The target is a YlxR family protein from Coriobacteriia.

Target sequence: MSQQRKQPIRTCIACRSTSDKRKLLRIVKGTDGHIDCDATGKCAGRGAYLCPVTACFEMARKRRLLDRALKTSLNNDDYQRLQDQFKALIESEVPGLGTVN

Starting nanobody, numbered sequentially along the chain: QVQLQESGGGLVQAGGSLRLSCAASGSNFYIIASGWYRQAPGKEREFVATISRFRPTKYADSVKGRFTISRDNAKNTVYLQMNSLKPEDTAVYYCAVKTLPIFRYKSSYDYWGQGTQVTVSS

Computed backbone of the complex, before any changes:
């Protein structure tokens, strides 16, 4: 009997590093055609993965890597919206959490 | 609006274990970070543990190796497994979460539970 299934491995479209997909931030083109950061990791649609760091998103935006990965055209407003969503997800901290180190 | 319900507190002898749960309910949200805090009588609330989607899991030094934070995203629930409990762990334990609305992404919202009493007798 298998004990537990490992999560699939995904590659960051920017830096090409590989990781458990739960450690990457997914950007999805949903079945409705909208493109959003997918905080759940489970939205239906074509997805692309990025390391949860600003440098990887900035490279994807600069080189339009999401257009290639999602097989669609994104305009500057799309990239700005995605950047705001991306930043909100990666900068999350619980309230009142001091430095615990 | 999100509401938090803590459970699992109670009275336990030193060396014992308790598992706290914090269940989040509501609509139009998902949890991106969670934490546990505690407050003993006459003391300031102190950090215990945090777990988040993308930041490292962290513990207060006083609980490292004894407490484990975990989460079940399908149930919107965060847990604190407390082992090798000491009288010094006696406190009201609070969970806190940070959420984002589904399809809204510029603001996050912070919520606190009502607290659950943990009492560790010697």
């Amino acid at each position: 009997m298998s004990q537990q299934r490992k999560q699939p491995i995904r590659t960051c479209i920017a830096c090409r590093s590989t990781s458990d997909k739960r450690k990457l931030l997914r950007i999805v083109k949903g079945t409705d055609g909208h493109i959003d950061c997918d905080a759940t990791g489970k939205c239906a649609g074509r997805g692309a993965y990025l390391c949860p760091v600003t440098a990887c998103f900035e490279m994807a935006r600069k080189r339009r890597l999401l257009d290639r990965a999602l097989k669609t055209s994104l305009n500057n407003d799309d990239y700005q919206r995605l950047q705001d969503q991306f930043k909100a997800l990666i900068e999350s901290e619980v309230p009142g959490l001091g430095t615990v180190n | 609006q999100v509401q938090l319900q803590e459970s699992g507190g109670g009275l336990v002898q030193a060396g014992g274990s308790l598992r706290l749960s914090c269940a989040a309910s509501g609509s139009n949200f998902y949890i991106i970070a969670s934490g546990w805090y505690r407050q003993a009588p006459g003391k300031e609330r102190e950090f215990v543990a945090t777990i988040s989607r993308f930041r490292p899991t962290k513990y207060a030094d006083s609980v490292k190796g004894r407490f484990t934070i975990s989460r079940d995203n399908a149930k919107n629930t965060v847990y604190l497994q407390m082992n090798s409990l000491k009288p010094e762990d006696t406190a009201v334990y609070y969970c806190a979460v940070k959420t984002l609305p589904i399809f809204r992404y510029k603001s996050s919202y912070d919520y606190w539970g009502q607290g659950t009493q943990v009492t560790v007798s010697s």

All structures and binding effects here are computed predictions, not measurements.

Does K98S, in the binder's CDR3, cost us anything in binding to the target?

Result: Yes, predicted binding falls. In the starting design, our parent for now, K98 lies against the target's loop residues S92 and E93. With serine, the complex has no reliable modelled arrangement, perhaps because so short a side chain cannot reach that loop. The parent keeps K98.

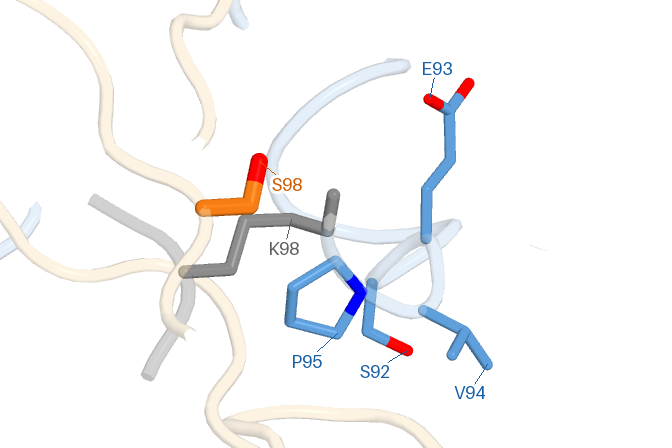
Binder swap K98S beside target S92, E93, V94 and P95, with the old side chain in gray, the new one in orange and target residues in blue. The close-ups each come from a single predicted structure, whose polar contacts are dashed; the text goes by what most predictions agree on, which may be fewer bonds.

After the binder swap K98Y, does binding to the target go down?

Result: Yes, it is predicted to drop sharply. Again the binder cannot be placed with confidence, so there are no new contacts to inspect. Bulk apparently does not replace lysine beside target S92 and E93: a rigid ring lacks both its flexibility and its positive charge. The swap is dropped.

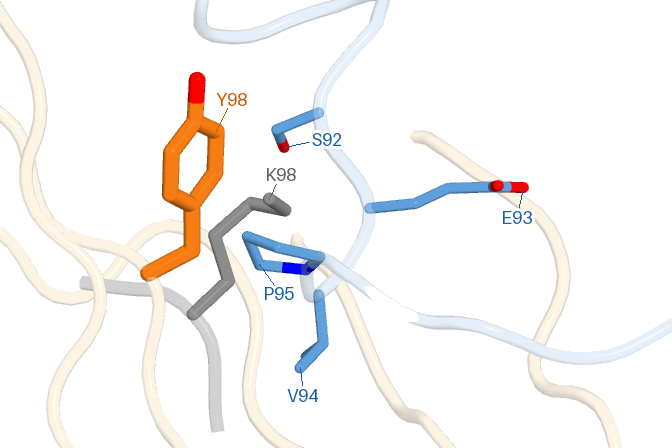
Binder swap K98Y with target S92, E93, V94 and P95.

Suppose we only have budget for candidates that improve binding. Does F54D, in the binder's CDR2, qualify?

Result: It doesn't; predicted binding is far weaker. The parent's F54 sits in a hydrophobic patch formed by target L24, L25, P52, L89 and I90, while the aspartate candidate finds no dependable fit. A small, charged group would probably cover these residues poorly and be costly to strip of water. F54 stays.

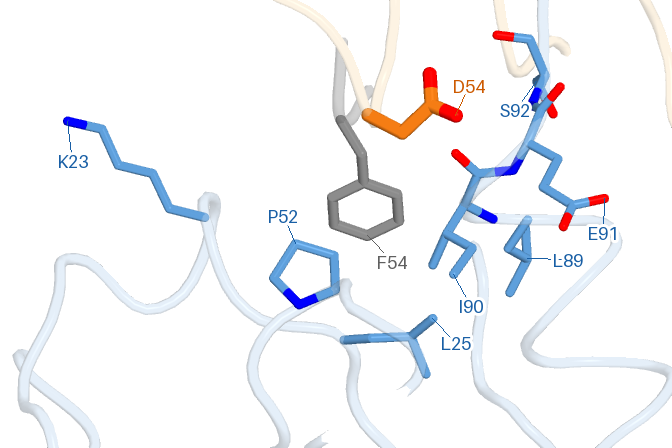
Binder swap F54D, laid onto the parent's pose, with target residues including L25, P52, L89 and I90.

Would A96D, in the binder's CDR3, disrupt binding to the target?

Result: No, modelled binding looks undisturbed. Alanine touches target P95, whereas aspartate meets the neighboring V94. Binder D110 loses its contact with P95, but binder I32 reaches target L89 and binder R53 gains a hydrogen bond to the backbone of target R22. These changes may cancel out, and the parent is unchanged.

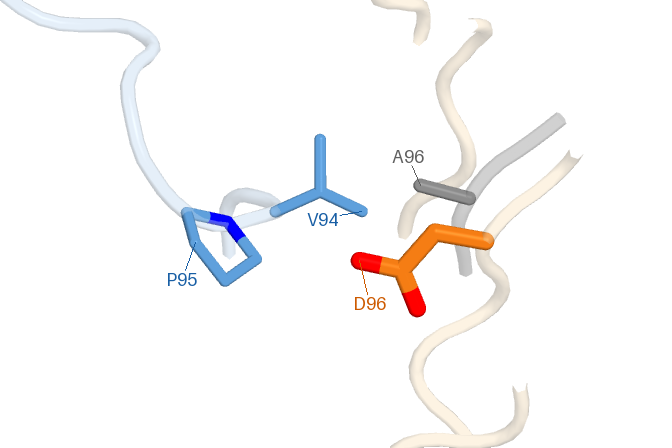
Binder swap A96D with target V94 and P95.

Is there a cost in binding if we make D110E in the binder's CDR3?

Result: No cost; predicted binding holds. Glutamate rests against target P95 just as aspartate does, while binder I32 trades target S92 for L89. There seems to be room for a longer acidic side chain but no reward for it, so the parent keeps D110.

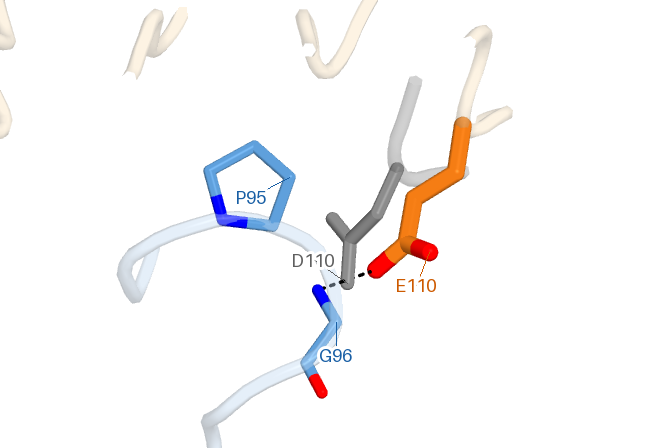
Binder swap D110E with target P95 and G96.

Does binding go down after R53N in the binder's CDR2?

Result: No, it is expected to stay level. Arginine forms a hydrogen bond to the backbone of target A39, a residue that asparagine only grazes. Meanwhile, binder I32 picks up target L89 and binder A33 picks up target S92. Either the hydrogen bond is worth little or these contacts compensate. The swap is not carried forward.

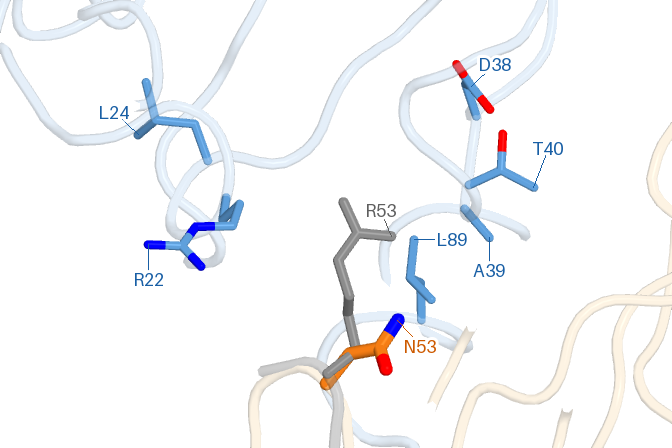
Binder swap R53N with target residues including R22, L24, A39 and T40.

If only gains in binding count, does the binder's CDR2 swap R55G qualify?

Result: It doesn't; computed binding is flat. Arginine lies along target E93 and forms a salt bridge with it, while glycine makes only faint contact with target S92. Elsewhere, binder I32 moves from target S92 to L89, binder S52 meets target S92, and binder K98 meets target E91. The salt bridge therefore looks dispensable here, although the parent retains R55.

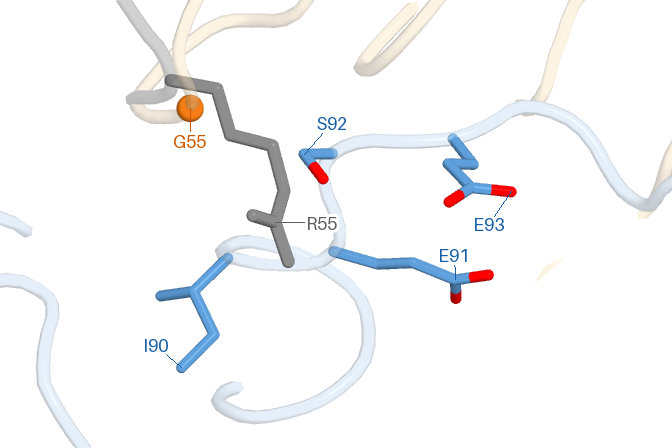
Binder swap R55G with target I90, E91, S92 and E93.

Would the binder's CDR1 swap I32E disrupt binding?

Result: No, predicted binding is about the same. Both isoleucine and glutamate sit against target S92, and binder R55 adds a contact with target E91. A small polar partner such as serine may have little preference between a hydrophobic neighbor and a charged one. We stay with I32.

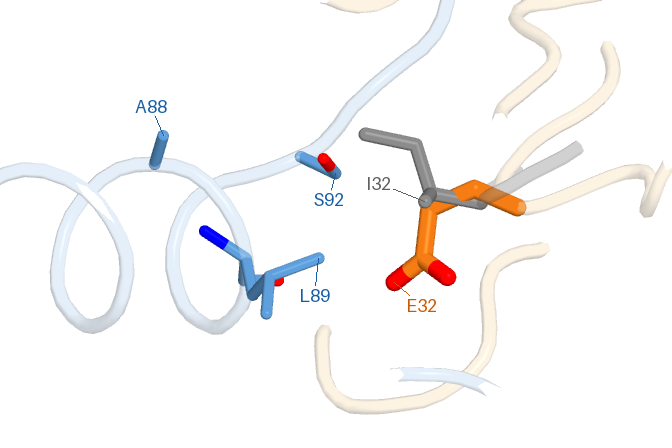
Binder swap I32E with target A88, L89 and S92.

Does F54N in the binder's CDR2 cost us any binding?

Result: Yes, binding is predicted to weaken. With asparagine replacing the ring that contacts target L24, L25, P52, L89 and I90, no trustworthy pose emerges. The loss is milder than with aspartate, which suggests that removing the hydrophobic ring is harmful in itself and that a negative charge adds to the harm. F54 remains.

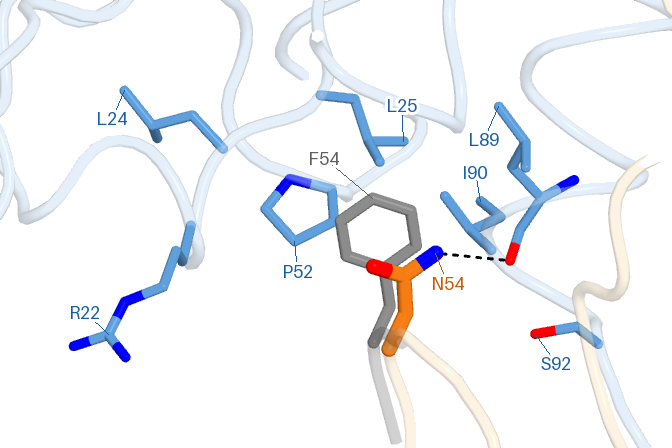
Binder swap F54N with target residues including L24, L25, P52, L89 and I90.

After I102P in the binder's CDR3, does binding go down?

Result: No, predicted binding goes up instead. Isoleucine has no consistent contact with the target, and proline only brushes target D38, A39, T40 and C43. Such light contacts hardly explain the gain. Proline restricts the backbone, so it may hold CDR3 in a shape that suits this surface. This candidate becomes the parent.

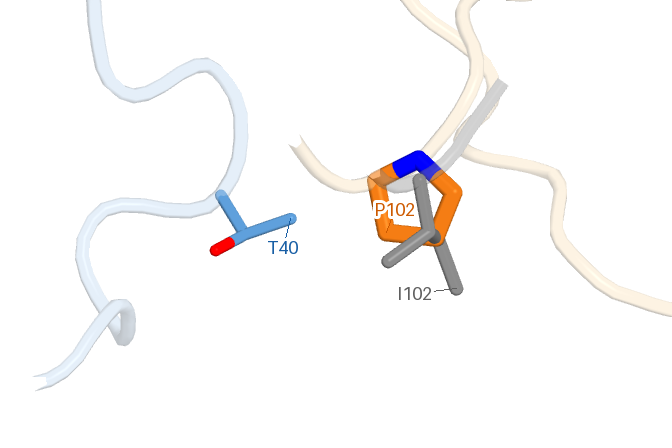
Binder swap I102P near target T40, with the earlier binder laid onto the candidate's pose.

Our budget covers only improvements in binding. Does Y105N, in the binder's CDR3, qualify?

Result: It doesn't; modelled binding goes down. In the parent, Y105 contacts target C37, A39 and the helix residue Q85, and it also makes hydrogen bonds with Q85 that involve backbone atoms. Asparagine keeps no lasting contact with the target, probably because it is too short and polar to span this surface. The swap is discarded.

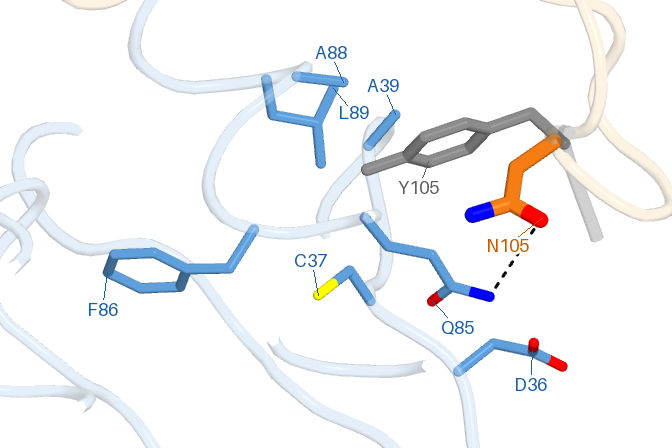
Binder swap Y105N with target residues including C37, A39, Q85 and L89.

Would A33Q, in the binder's CDR1, disrupt binding to the target?

Result: Yes, predicted binding suffers. Alanine fits against target S92 and E93; glutamine keeps only S92, and the binder shifts. Binder I32 loses target S92, and binder R55 loses its contact and salt bridge with target E93. A new hydrogen bond from R55 to the backbone of target I90, and a contact between binder W112 and target L97, do not make up the difference. The site seems too tight for glutamine, and A33 stays.

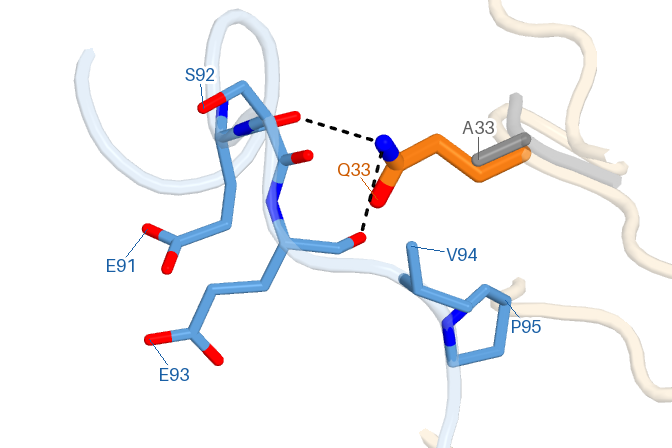
Binder swap A33Q with the target loop from E91 to P95.

Do we lose any binding with Y30S in the binder's CDR1?

Result: Yes, computed binding declines. Tyrosine covers target A39 and T40, which serine scarcely reaches. Binder R104 also loses its salt bridge with target D32 and its contact with target H34. The large ring may thus help seat CDR3 as well as supply its own contacts. The parent keeps Y30.

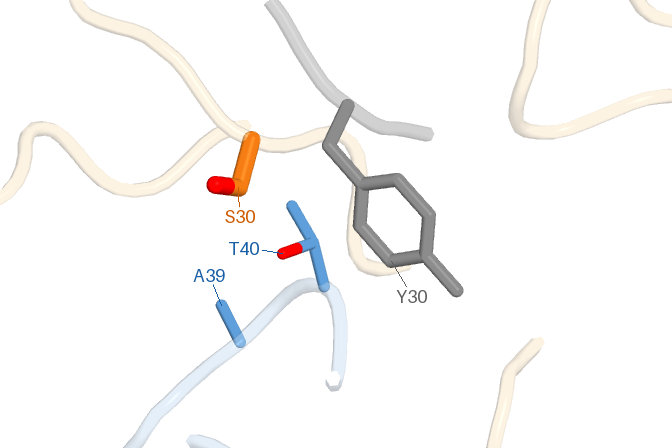
Binder swap Y30S with target A39 and T40.

Does binding fall after Y105F in the binder's CDR3?

Result: No, it is predicted to rise. Phenylalanine keeps target C37 and Q85, along with the hydrogen bond from its own backbone to Q85. It gives up target A39 and the bond to Q85's backbone, and gains target L89. Elsewhere, binder T50 and A96 gain target V94 and P95 respectively, and binder R53 exchanges a hydrogen bond to the backbone of target A39 for one to that of R22.

Read alongside Y105N, this suggests that the ring is what matters, and that without the hydroxyl it settles better against the hydrophobic L89. The parent now carries I102P and Y105F.

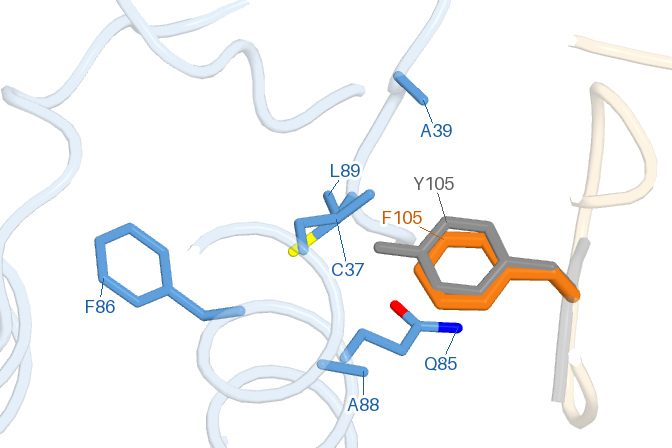
Binder swap Y105F with target residues including C37, A39, Q85 and L89.

If we can pay only for improved binding, does R55Y in the binder's CDR2 make the cut?

Result: It doesn't; predicted binding goes down. Arginine contacts target E91 and forms a salt bridge with E93, whereas tyrosine lies against target S92 and hydrogen-bonds to the backbone of I90. Binder F54 gains target K23, and binder F105 gains target A39 and A88. However, binder F47 and T50 lose target L97 and V94 respectively, and binder R53 loses its bond to the backbone of target L24.

Since glycine is tolerated here in an earlier parent, the rearrangement around a bulky ring is a likelier cause than the missing salt bridge alone. R55 stays.

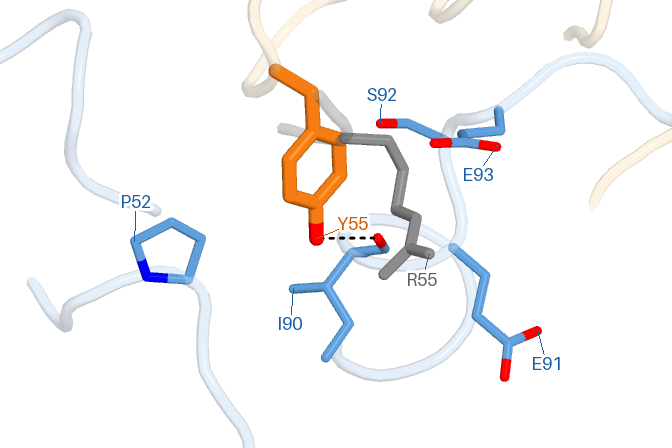
Binder swap R55Y with target P52, I90, E91, S92 and E93.

Would S108T, in the binder's CDR3, disrupt binding?

Result: No, it enhances predicted binding. Serine makes no regular contact with the target, threonine only skims target S92, and binder F54 loses target L24. The contacts do not account for the gain, though the branched side chain might steady the loop. S108T joins I102P and Y105F in the parent.

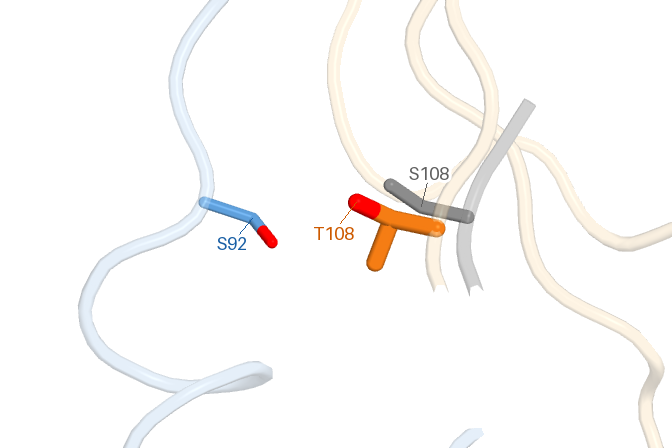
Binder swap S108T with target S92.

Does the binder's CDR3 swap K98L cost us anything in binding?

Result: Yes, the predicted loss is large. In this parent, lysine rests against target S92 and P95; with leucine, the binder's placement becomes uncertain. Small polar, aromatic and aliphatic replacements all do worse, so the site may need lysine's slender reach, its positive charge near the target's acidic E91 and E93, or both. K98 is retained.

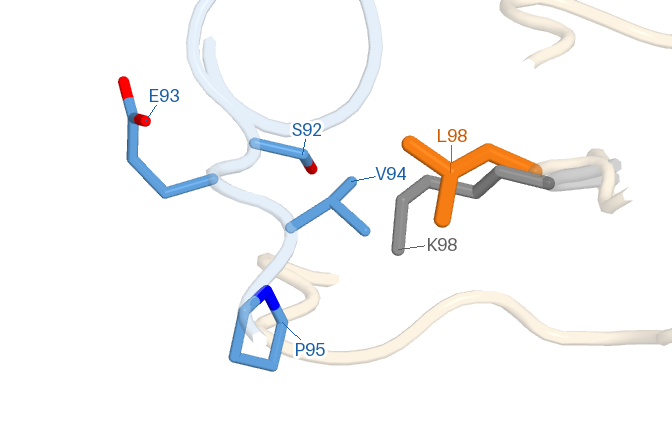
Binder swap K98L with target S92, E93, V94 and P95.

After R53D in the binder's CDR2, does binding to the target go down?

Result: No, modelled binding stays level. Arginine's hydrogen bonds to the backbone of target R22 and L24 give way to a contact between aspartate and target K23, which binder F54 now touches too. An acid beside a lysine may offset the lost bonds. As with R53N, the position looks tolerant, and the parent is unchanged.

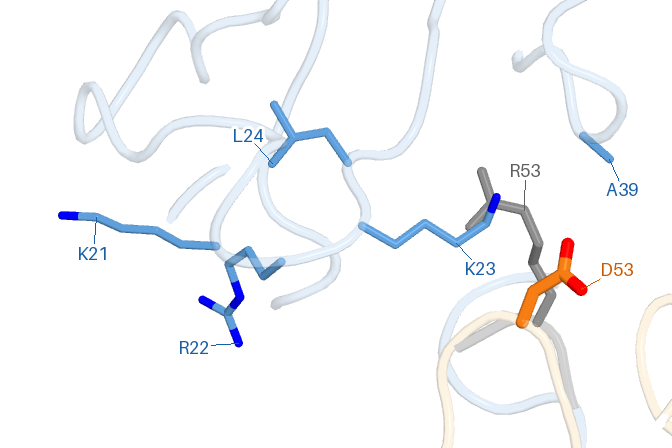
Binder swap R53D with target K21, R22, K23, L24 and A39.

The best design overall carries I102P, Y105F and S108T, all in CDR3. It is predicted to bind far better than the starting nanobody, and its interface is modelled with confidence.

Final sequence: QVQLQESGGGLVQAGGSLRLSCAASGSNFYIIASGWYRQAPGKEREFVATISRFRPTKYADSVKGRFTISRDNAKNTVYLQMNSLKPEDTAVYYCAVKTLPPFRFKSTYDYWGQGTQVTVSS

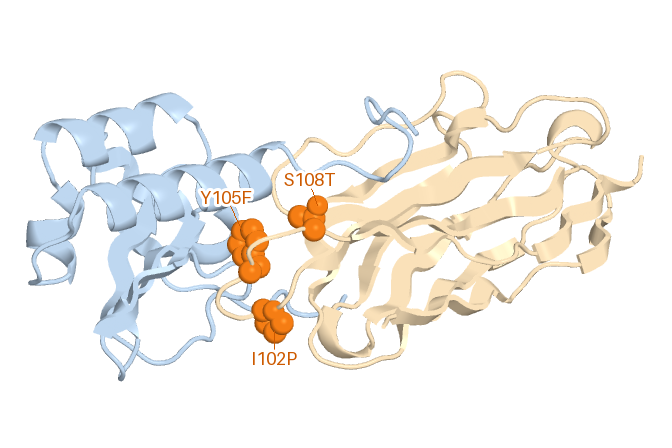
The whole final complex, with the target in pale blue, the binder in pale orange and the side chains changed by I102P, Y105F and S108T as orange spheres.

For this target, the predictions favor aromatic rings at three binder positions: F54 in the hydrophobic patch of target L25, P52, L89 and I90; F105 against target Q85 and L89; and Y30 over target A39 and T40. Along the target loop from S92 to L97, they favor a long, positively charged lysine at binder position 98 and a small residue at 33. Proline at 102 and threonine at 108 also help, possibly by shaping CDR3, since neither has much direct contact.

Binder Y37, F47, T50 and W112 line that same target loop, while binder K58 forms a salt bridge with target E93 and binder R104 does so with target D32 and D36. No swap tests these positions, so their importance is uncertain. Binder positions 32, 53, 96 and 110 accept the polar or acidic swaps tried, and 55 accepts glycine, all without predicted gain.

In the binder, the predictions argue against small polar side chains at 30, 54 or 105, especially an acid at 54. They also disfavor glutamine at 33, tyrosine at 55, and every replacement tried for K98, with tyrosine and leucine costing the most.